Target, a peptidase inhibitor family I36 protein from Sphaerisporangium (possibly one domain of it): MVLSAASLAVSTGVLGMGTAHAAYSECNSSPQRLCLWDGSNGTGAKYEYGGDWSGCVNVVSTWNDRISSAYNRMSIPVTLYQHANCSGGISYFRQGISGNVGGGIGNKVTSIWFGY

Starting design, a 75-residue minibinder: MTKEELIDAIYERLKARGLEALAEALKDNGDNVGLVLAFVDYKIYFGKPITRESVRAFLSRHDEETVRIFYDALA

Predicted complex (target, then binder):
């Protein structure tokens, strides 16, 4: 490892690498679910919607305006919305897609539409 | 425009240009492409042709501001 890149954490692998890979991998697919995180790139605290969901669901107050990244492991797409009752700006997550919330609504998500 | 006027205008753009309007909108890597992609997925999943009814059915749950974003993406 180049010294300048070595992060002194040396060693140990260091340190950040395993964490980044593990984060999205913590979203299990059985049962199917949508995983949400309050940090980018699947980091931070996680909230899950497991099982069968459809239609518009308002995010619980403790997670409102916190969602920064998502991994959609459901068999349907989901749409993240800026405002309650599925209104406002959107970030669309097809089945199997993980990534940071787009649409300019990172940390602004208030509701979720499950489905087409 | 009102939401209903925007929906009609969206249909007229899609009627005039067909699938090319959707394809051109999807080339744009901007924030508004997500709703266009959602419409394409909706259309394919339900087997819907592009008609006034199918466009309205898709857009009915979205507020005016979001419908305007979709309209603008179809430039």
């Amino acid at each position: 490892m180049v010294l300048s890149a070595a992060s002194l954490a040396v060693s140990t692998g260091v340190l950040g690498m395993g964490t980044a890979h593990a984060a999205y991998s913590e979203c299990n697919s059985s049962p199917q679910r949508l995983c949400l995180w309050d940090g980018s790139n699947g980091t931070g605290a996680k909230y899950e919607y497991g099982g069968d969901w459809s239609g518009c669901v308002n995010v619980v107050s403790t997670w409102n305006d916190r969602i920064s990244s998502a991994y959609n492991r459901m068999s349907i797409p989901v749409t993240l919305y800026q405002h309650a009752n599925c209104s406002g700006g959107i970030s669309y997550f097809r089945q199997g897609i993980s990534g940071n919330v787009g649409g300019g609504i990172g940390n602004k998500v208030t509701s979720i539409w499950f489905g087409y | 425009m009102t939401k209903e006027e925007l929906i009609d205008a969206i249909y007229e753009r899609l009627k005039a240009r067909g699938l090319e309007a959707l394809a051109e909108a999807l080339k744009d890597n901007g924030d508004n492409v997500g709703l266009v992609l959602a419409f394409v997925d909706y259309k394919i999943y339900f087997g819907k042709p592009i008609t006034r009814e199918s466009v309205r059915a898709f857009l009915s749950r979205h507020d005016e501001e979001t419908v305007r974003i979709f309209y603008d993406a179809l430039a």

The target's site combines strand residues, including Y81, I90, Y92, F93 and W113, with loop residues such as S87, G88, R94, G103 and Y116. The starting binder lays helix 3 across I90, Y92, R94 and Y116, while its residues 61 to 66 reach Y81, S87, G88 and W113. Every swap is in the binder, and residues numbered above 75 are the target's. All structures and binding outcomes here are computed estimates, not measurements.

## Step 1

With A to Y at position 38 and D to S at position 63, would binding be weaker or stronger than in the starting design? Much weaker, the prediction says. Binder A38 in helix 3 rests on target Y92, while loop residue D63 touches S87 and hydrogen bonds to the G88 backbone. The variant has no reliable pose, so neither swap can be singled out.

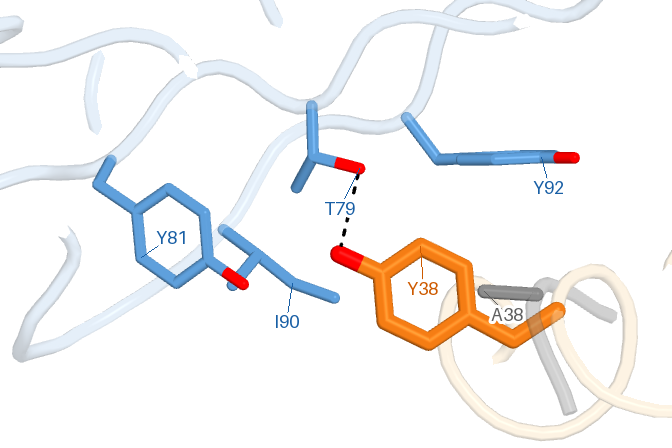
A to Y at position 38 near target Y81, I90 and Y92, with the old side chain gray, the new one orange and target residues blue. These views use one predicted model apiece and draw its polar contacts as dashes; the discussion ignores those that don't recur across predictions.

## Step 2

How does A to Y at position 38, with Y to H at position 45, stack up against the running best? Ahead of it in predicted binding, so both swaps carry forward. Binder Y38 reaches target Y116 as well as Y92, plausibly because a broad ring can span both tyrosines. H45 keeps the contact with Y116. The pose shifts: binder D41 gains a hydrogen bond to Y116, T66 settles against S87 and G88, and L37 leaves R94. Tyrosine at 38 alone therefore seems unlikely to explain step 1.

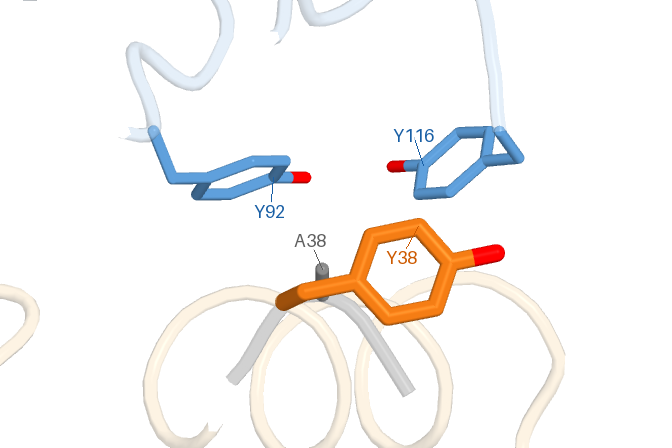
A to Y at position 38, with target Y92 and Y116.

## Step 3

Should we expect D to N at position 41 and F to R at position 46 to change binding? Yes, greatly for the worse, with no dependable pose predicted. Binder D41 hydrogen bonds to target Y92 and Y116, and F46 lies against Y116. Removing the carboxylate may weaken those bonds, while arginine brings positive charge to an aromatic contact.

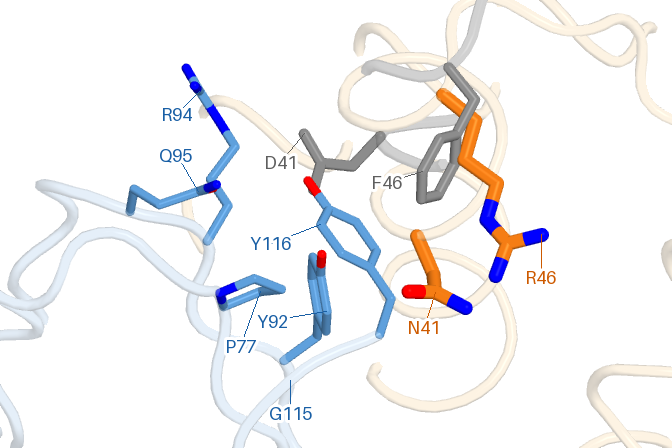
D to N at position 41 and F to R at position 46, overlaid on the earlier pose near target Y92, R94 and Y116.

## Step 4

Would D to E at position 41 and Y to I at position 42 weaken binding or strengthen it? Most likely weaken it sharply; the model finds no convincing pose. Glutamate keeps the charge, but its extra carbon may overshoot the target's tyrosine hydroxyls. Isoleucine also removes the binder ring that leans on Y116.

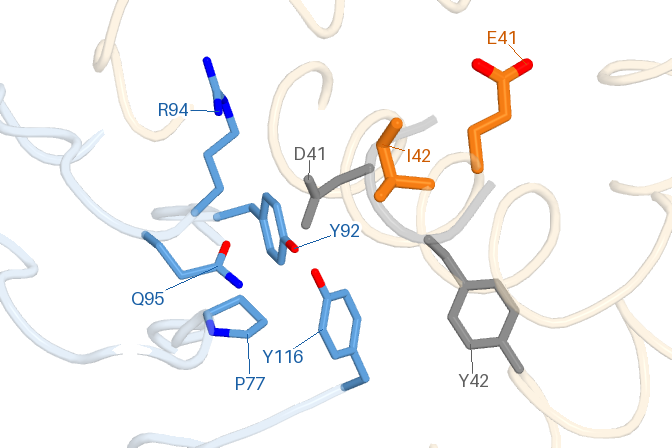
D to E at position 41 and Y to I at position 42, overlaid on the earlier pose near target Y92, R94 and Y116.

## Step 5

Where do N to V at position 32 and D to L at position 63 leave the design? Far behind in predicted binding, without a settled pose. Binder N32 has no lasting target contact and D63 now only grazes S87, so contacts explain little. Hydrophobic replacements may disturb these binder loops.

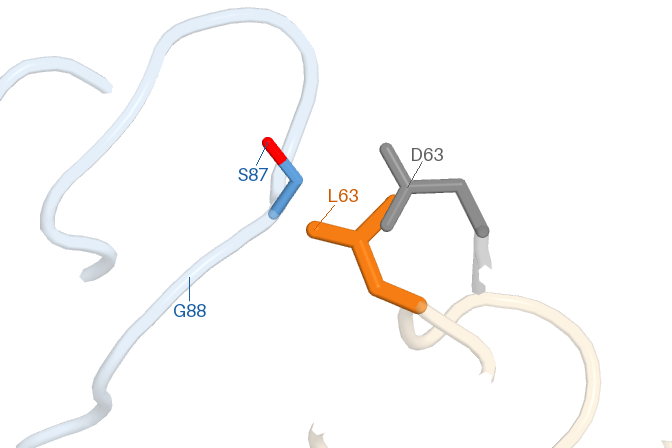
D to L at position 63, with target S87 and G88.

## Step 6

Do Y to A at position 38 and D to M at position 41 leave binding intact? No, it is predicted to fall steeply, and the pose becomes uncertain. Both original binder residues engage target Y92 and Y116. Alanine gives up the ring and methionine cannot match aspartate's hydrogen bonds, probably undermining the same patch twice.

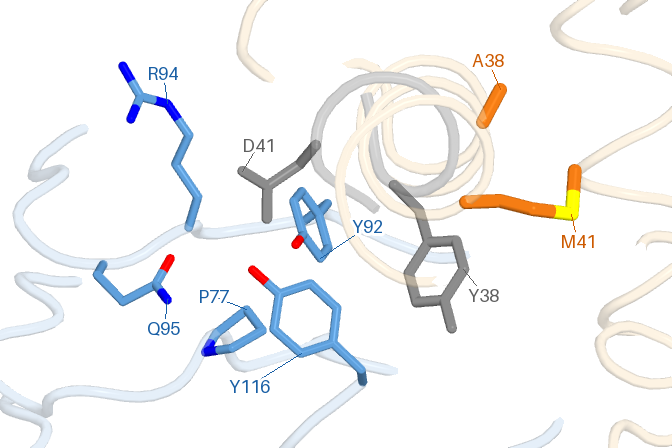
Y to A at position 38 and D to M at position 41, overlaid on the earlier pose near target Y92 and Y116.

## Step 7

Is binding weaker or stronger with D to P at position 31 and L to K at position 35? Much weaker, by prediction. Binder D31 only brushes target G102 and G103, whereas P31 meets F93, I97 and G99 and makes a backbone hydrogen bond to S91. K35 presses on I90, which leucine only skims. But the pose moves, separating binder D41 from Y116 and T66 from S87. The new contacts apparently cannot repay those losses.

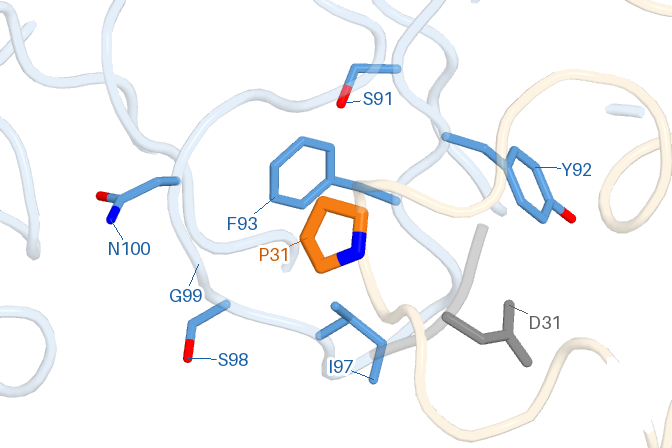
D to P at position 31 near target S91, F93, I97 and G99, with the old binder overlaid on the new pose.

## Step 8

How does N to M at position 29, with Y to T at position 42, compare with the running best? It is predicted to trail badly and has no trustworthy pose. Binder loop residue N29 hydrogen bonds to the target's Y92 backbone and touches F93. Methionine lacks its amide, and threonine may be too short to replace Y42 against Y116.

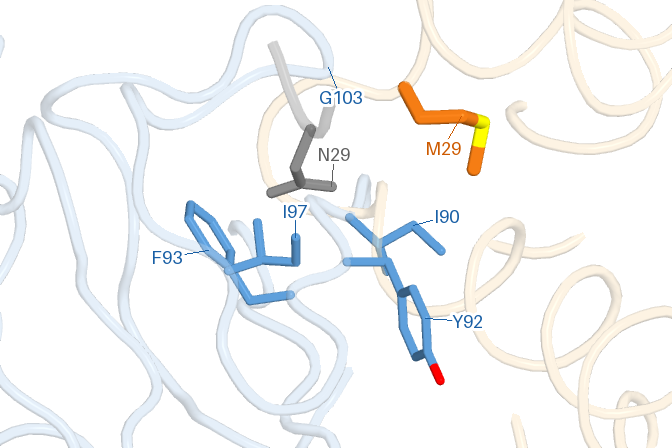
N to M at position 29, overlaid on the earlier pose near target Y92 and F93.

## Step 9

Should L to M at position 37 and R to Q at position 61 alter binding? Yes, a large loss is predicted, with no clear pose. Binder L37 sits on target Y92, while R61 in helix 4 lies against W113 and hydrogen bonds to the Y116 backbone. Shorter, uncharged glutamine may be unable to do both jobs, though the methionine could also contribute.

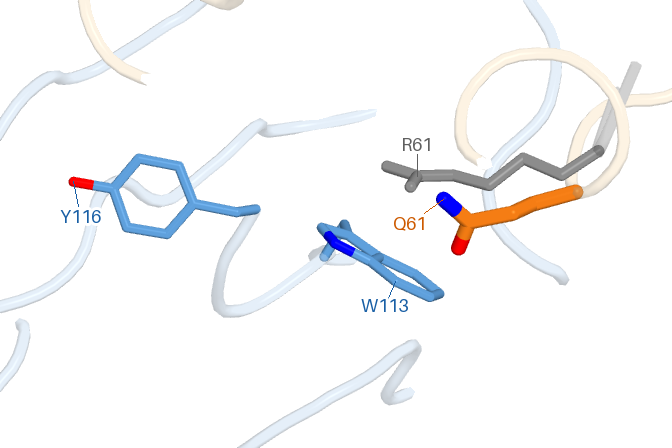
R to Q at position 61, with target W113 and Y116.

## Step 10

Would G to S at position 30 and L to I at position 35 make binding weaker or stronger? Stronger, most likely, and both swaps join the running best. Binder S30 brushes target N100, G102 and G103, where glycine has no consistent contact. I35 skims I90 just as leucine does. Such faint contacts do not really explain the gain; serine may steady the loop, or isoleucine may fit a little better.

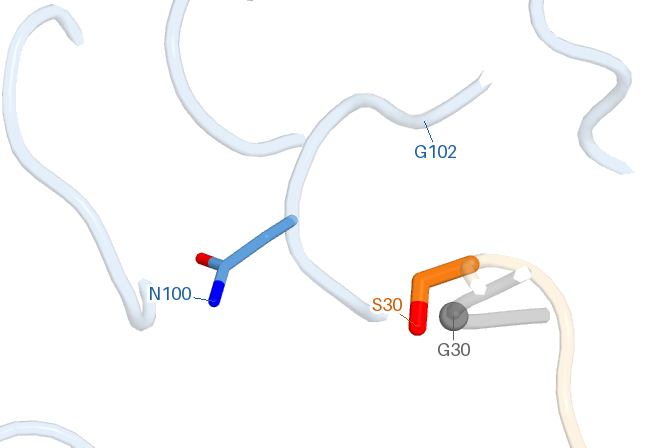
G to S at position 30, with target N100 and G102.

## Step 11

How does I to L at position 35, with Y to R at position 38, stack up? Far behind the running best in predicted binding. Binder L35 sits more firmly on target I90. R38 keeps Y92 but trades Y116 for W113 and hydrogen bonds to T79 and Y81. In the shifted pose, binder L37 and R61 gain contacts, but D41 loses its bond to Y116, L26 leaves R94 and N29 leaves F93. Arginine may be drawing the binder into a poorer alignment.

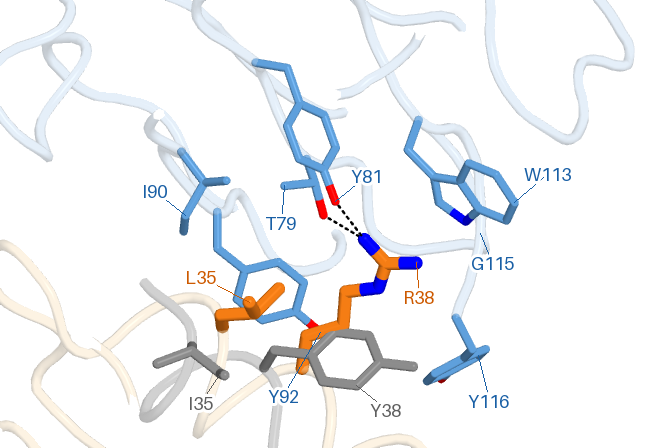
I to L at position 35 and Y to R at position 38, with target T79, Y81, I90, Y92 and W113.

## Step 12

Does binding change with D to E at position 41 and F to Y at position 46? It is expected to worsen greatly, and no credible pose emerges. Binder D41 by now pairs its tyrosine hydrogen bonds with a salt bridge to target R94, an arrangement that probably demands a precise length. The added hydroxyl at 46, beside Y116, may also interfere.

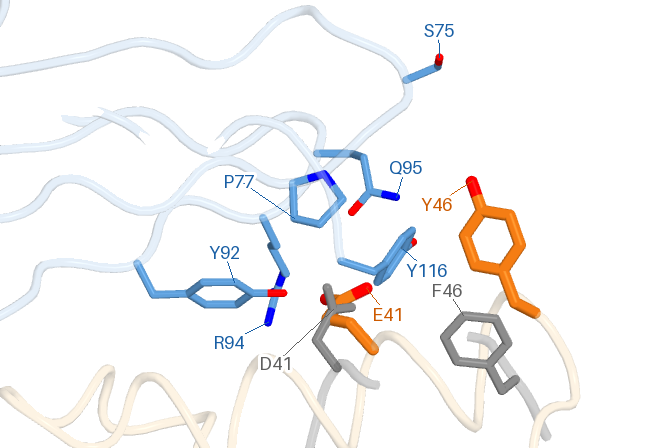
D to E at position 41 and F to Y at position 46, with target Y92, R94 and Y116.

## Step 13

Would N to G at position 29 and S to G at position 30 weaken or strengthen binding? Probably neither; the prediction is roughly equal, and the running best stays. The glycines give up the binder loop's contacts with target Y92, F93 and the N100 region. Binder L26 also leaves R94, and D41 loses its salt bridge. These contacts seem dispensable, which casts suspicion in step 8 on the threonine or on methionine's bulk.

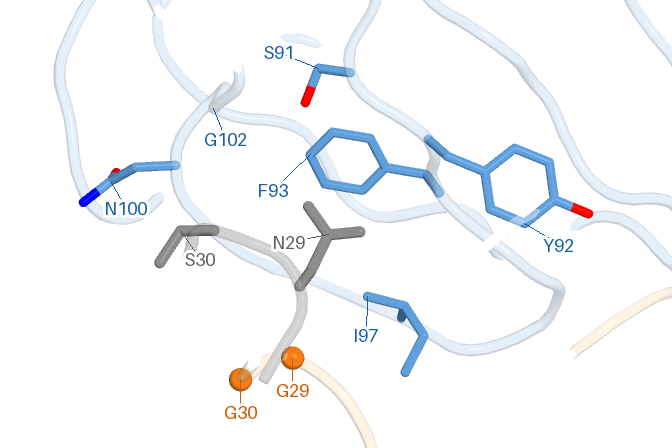
N to G at position 29 and S to G at position 30, with target Y92, F93, N100 and G102.

## Step 14

How does the design fare with F to V at position 58 and R to Y at position 61? Far below the running best in predicted binding, with its pose unresolved. Binder F58 only grazes target Y81, though shrinking it could loosen the binder's own packing. A rigid tyrosine may not reproduce R61's reach along W113 to the Y116 backbone.

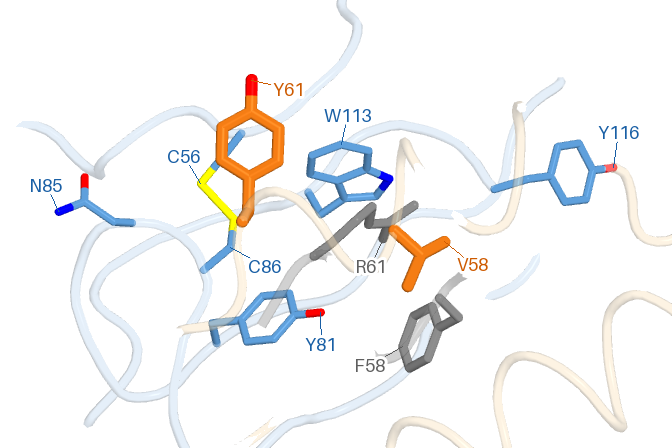
F to V at position 58 and R to Y at position 61, with target Y81, W113 and Y116.

## Step 15

Should Y to N at position 38 and H to I at position 45 preserve binding? No, the model expects a large drop. Binder N38 still touches target Y92 and Y116 and adds hydrogen bonds to Y92 and the G115 backbone, while I45 stays on Y116. Yet the pose shifts, loosening binder D41 from Y92, L26 from R94 and N29 from F93. Extra hydrogen bonds seem a poor substitute for the rings.

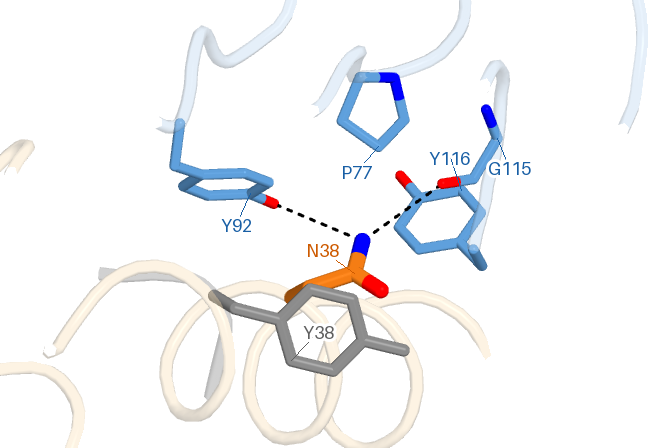
Y to N at position 38, with target Y92, G115 and Y116.

## Step 16

Is binding stronger or weaker with G to A at position 34 and Y to L at position 42? Much weaker, most likely. Both helix 3 positions go from glancing to firm contact, A34 with target I90 and Y92, and L42 with Y116. However, the pose moves and binder L26, N29 and D41 lose the same contacts as in step 15. Even a methyl at 34 may wedge the helix away.

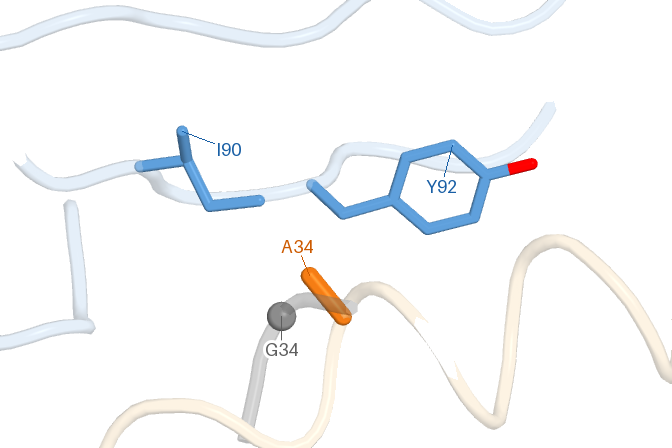
G to A at position 34, with target I90 and Y92.

## Step 17

How does G to E at position 34, with R to L at position 61, measure up? Far behind, by prediction, and without a secure pose. Glutamate puts bulk and charge where binder G34 skims target I90 and Y92. Leucine cannot make R61's side-chain hydrogen bonds. Either could account for the loss.

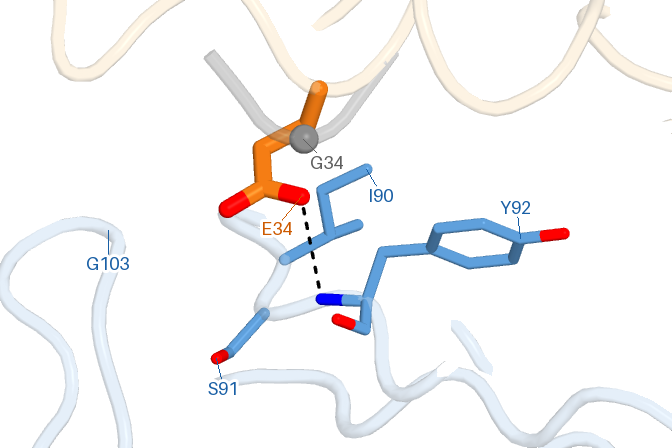
G to E at position 34, with target I90 and Y92.

## Step 18

Would Y to F at position 42 and I to L at position 69 change binding? Yes, greatly for the worse in the prediction. Binder F42 still brushes target Y116, and L69 in helix 5 still rests on G88. Binder L26 and N29 lose R94 and F93, but step 13 tolerates that, so the contacts leave this drop unexplained.

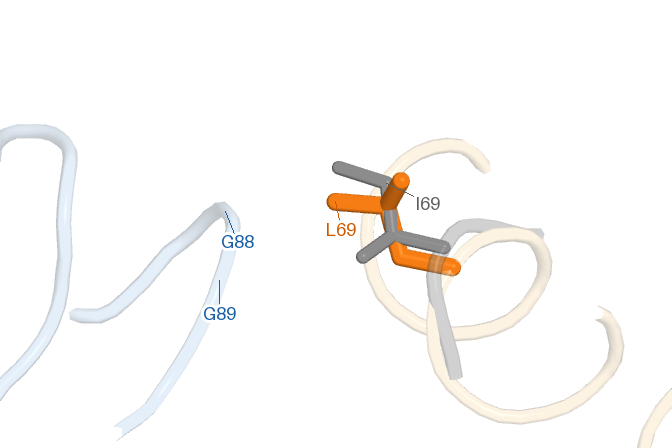
I to L at position 69, with target G88 and G89.

## Step 19

Would L to F at position 26 and D to E at position 41 bind the target weaker or stronger? Far weaker, the model suggests, with no reliable pose. Binder L26 in helix 2 lies against target R94, which phenylalanine may crowd. Glutamate at 41 has now accompanied a lost pose with three different partners, making its length the likelier culprit.

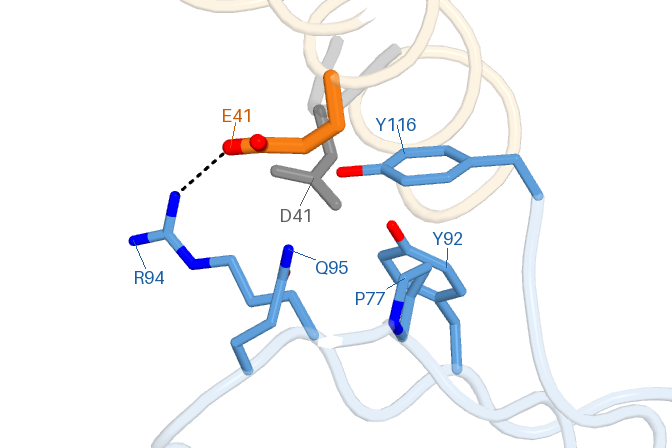
D to E at position 41, with target Y92, R94 and Y116.

## What the target wants

The overall best is the design from step 10: MTKEELIDAIYERLKARGLEALAEALKDNSDNVGIVLYFVDYKIHFGKPITRESVRAFLSRHDEETVRIFYDALA

It carries G to S at position 30, L to I at position 35, A to Y at position 38 and Y to H at position 45. Its modelled interface is confident, and its predicted binding is far better than the start's.

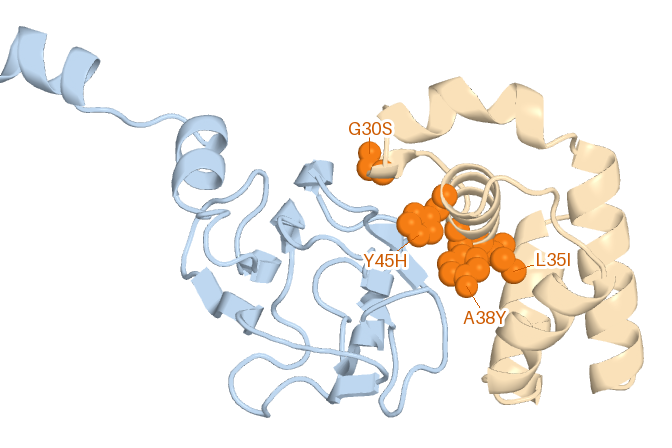
The final complex, with the target pale blue, the binder pale orange and side chains that differ from the start as orange spheres.

Because swaps come in pairs, preferences at single positions remain inferences. The predictions favor a binder centered on target Y92 and Y116, with an aromatic ring at 38 spanning both and a short acid, D41, bonding to both beside R94. Binder L37, H45 and F46 surround this patch with hydrophobic or ring surfaces. They also favor arginine at 61 against target W113, with binder H62 on Y81 and T66, I69 and F70 along S87 to I90.

Glycine at 34, tyrosine at 42 and aspartate at 63 look worth keeping despite their light contacts, while positions 29 and 30 tolerate glycine. The predictions argue against lengthening or neutralizing D41, replacing R61, enlarging G34, or gaining new contacts at the cost of the fit around target Y92 and Y116.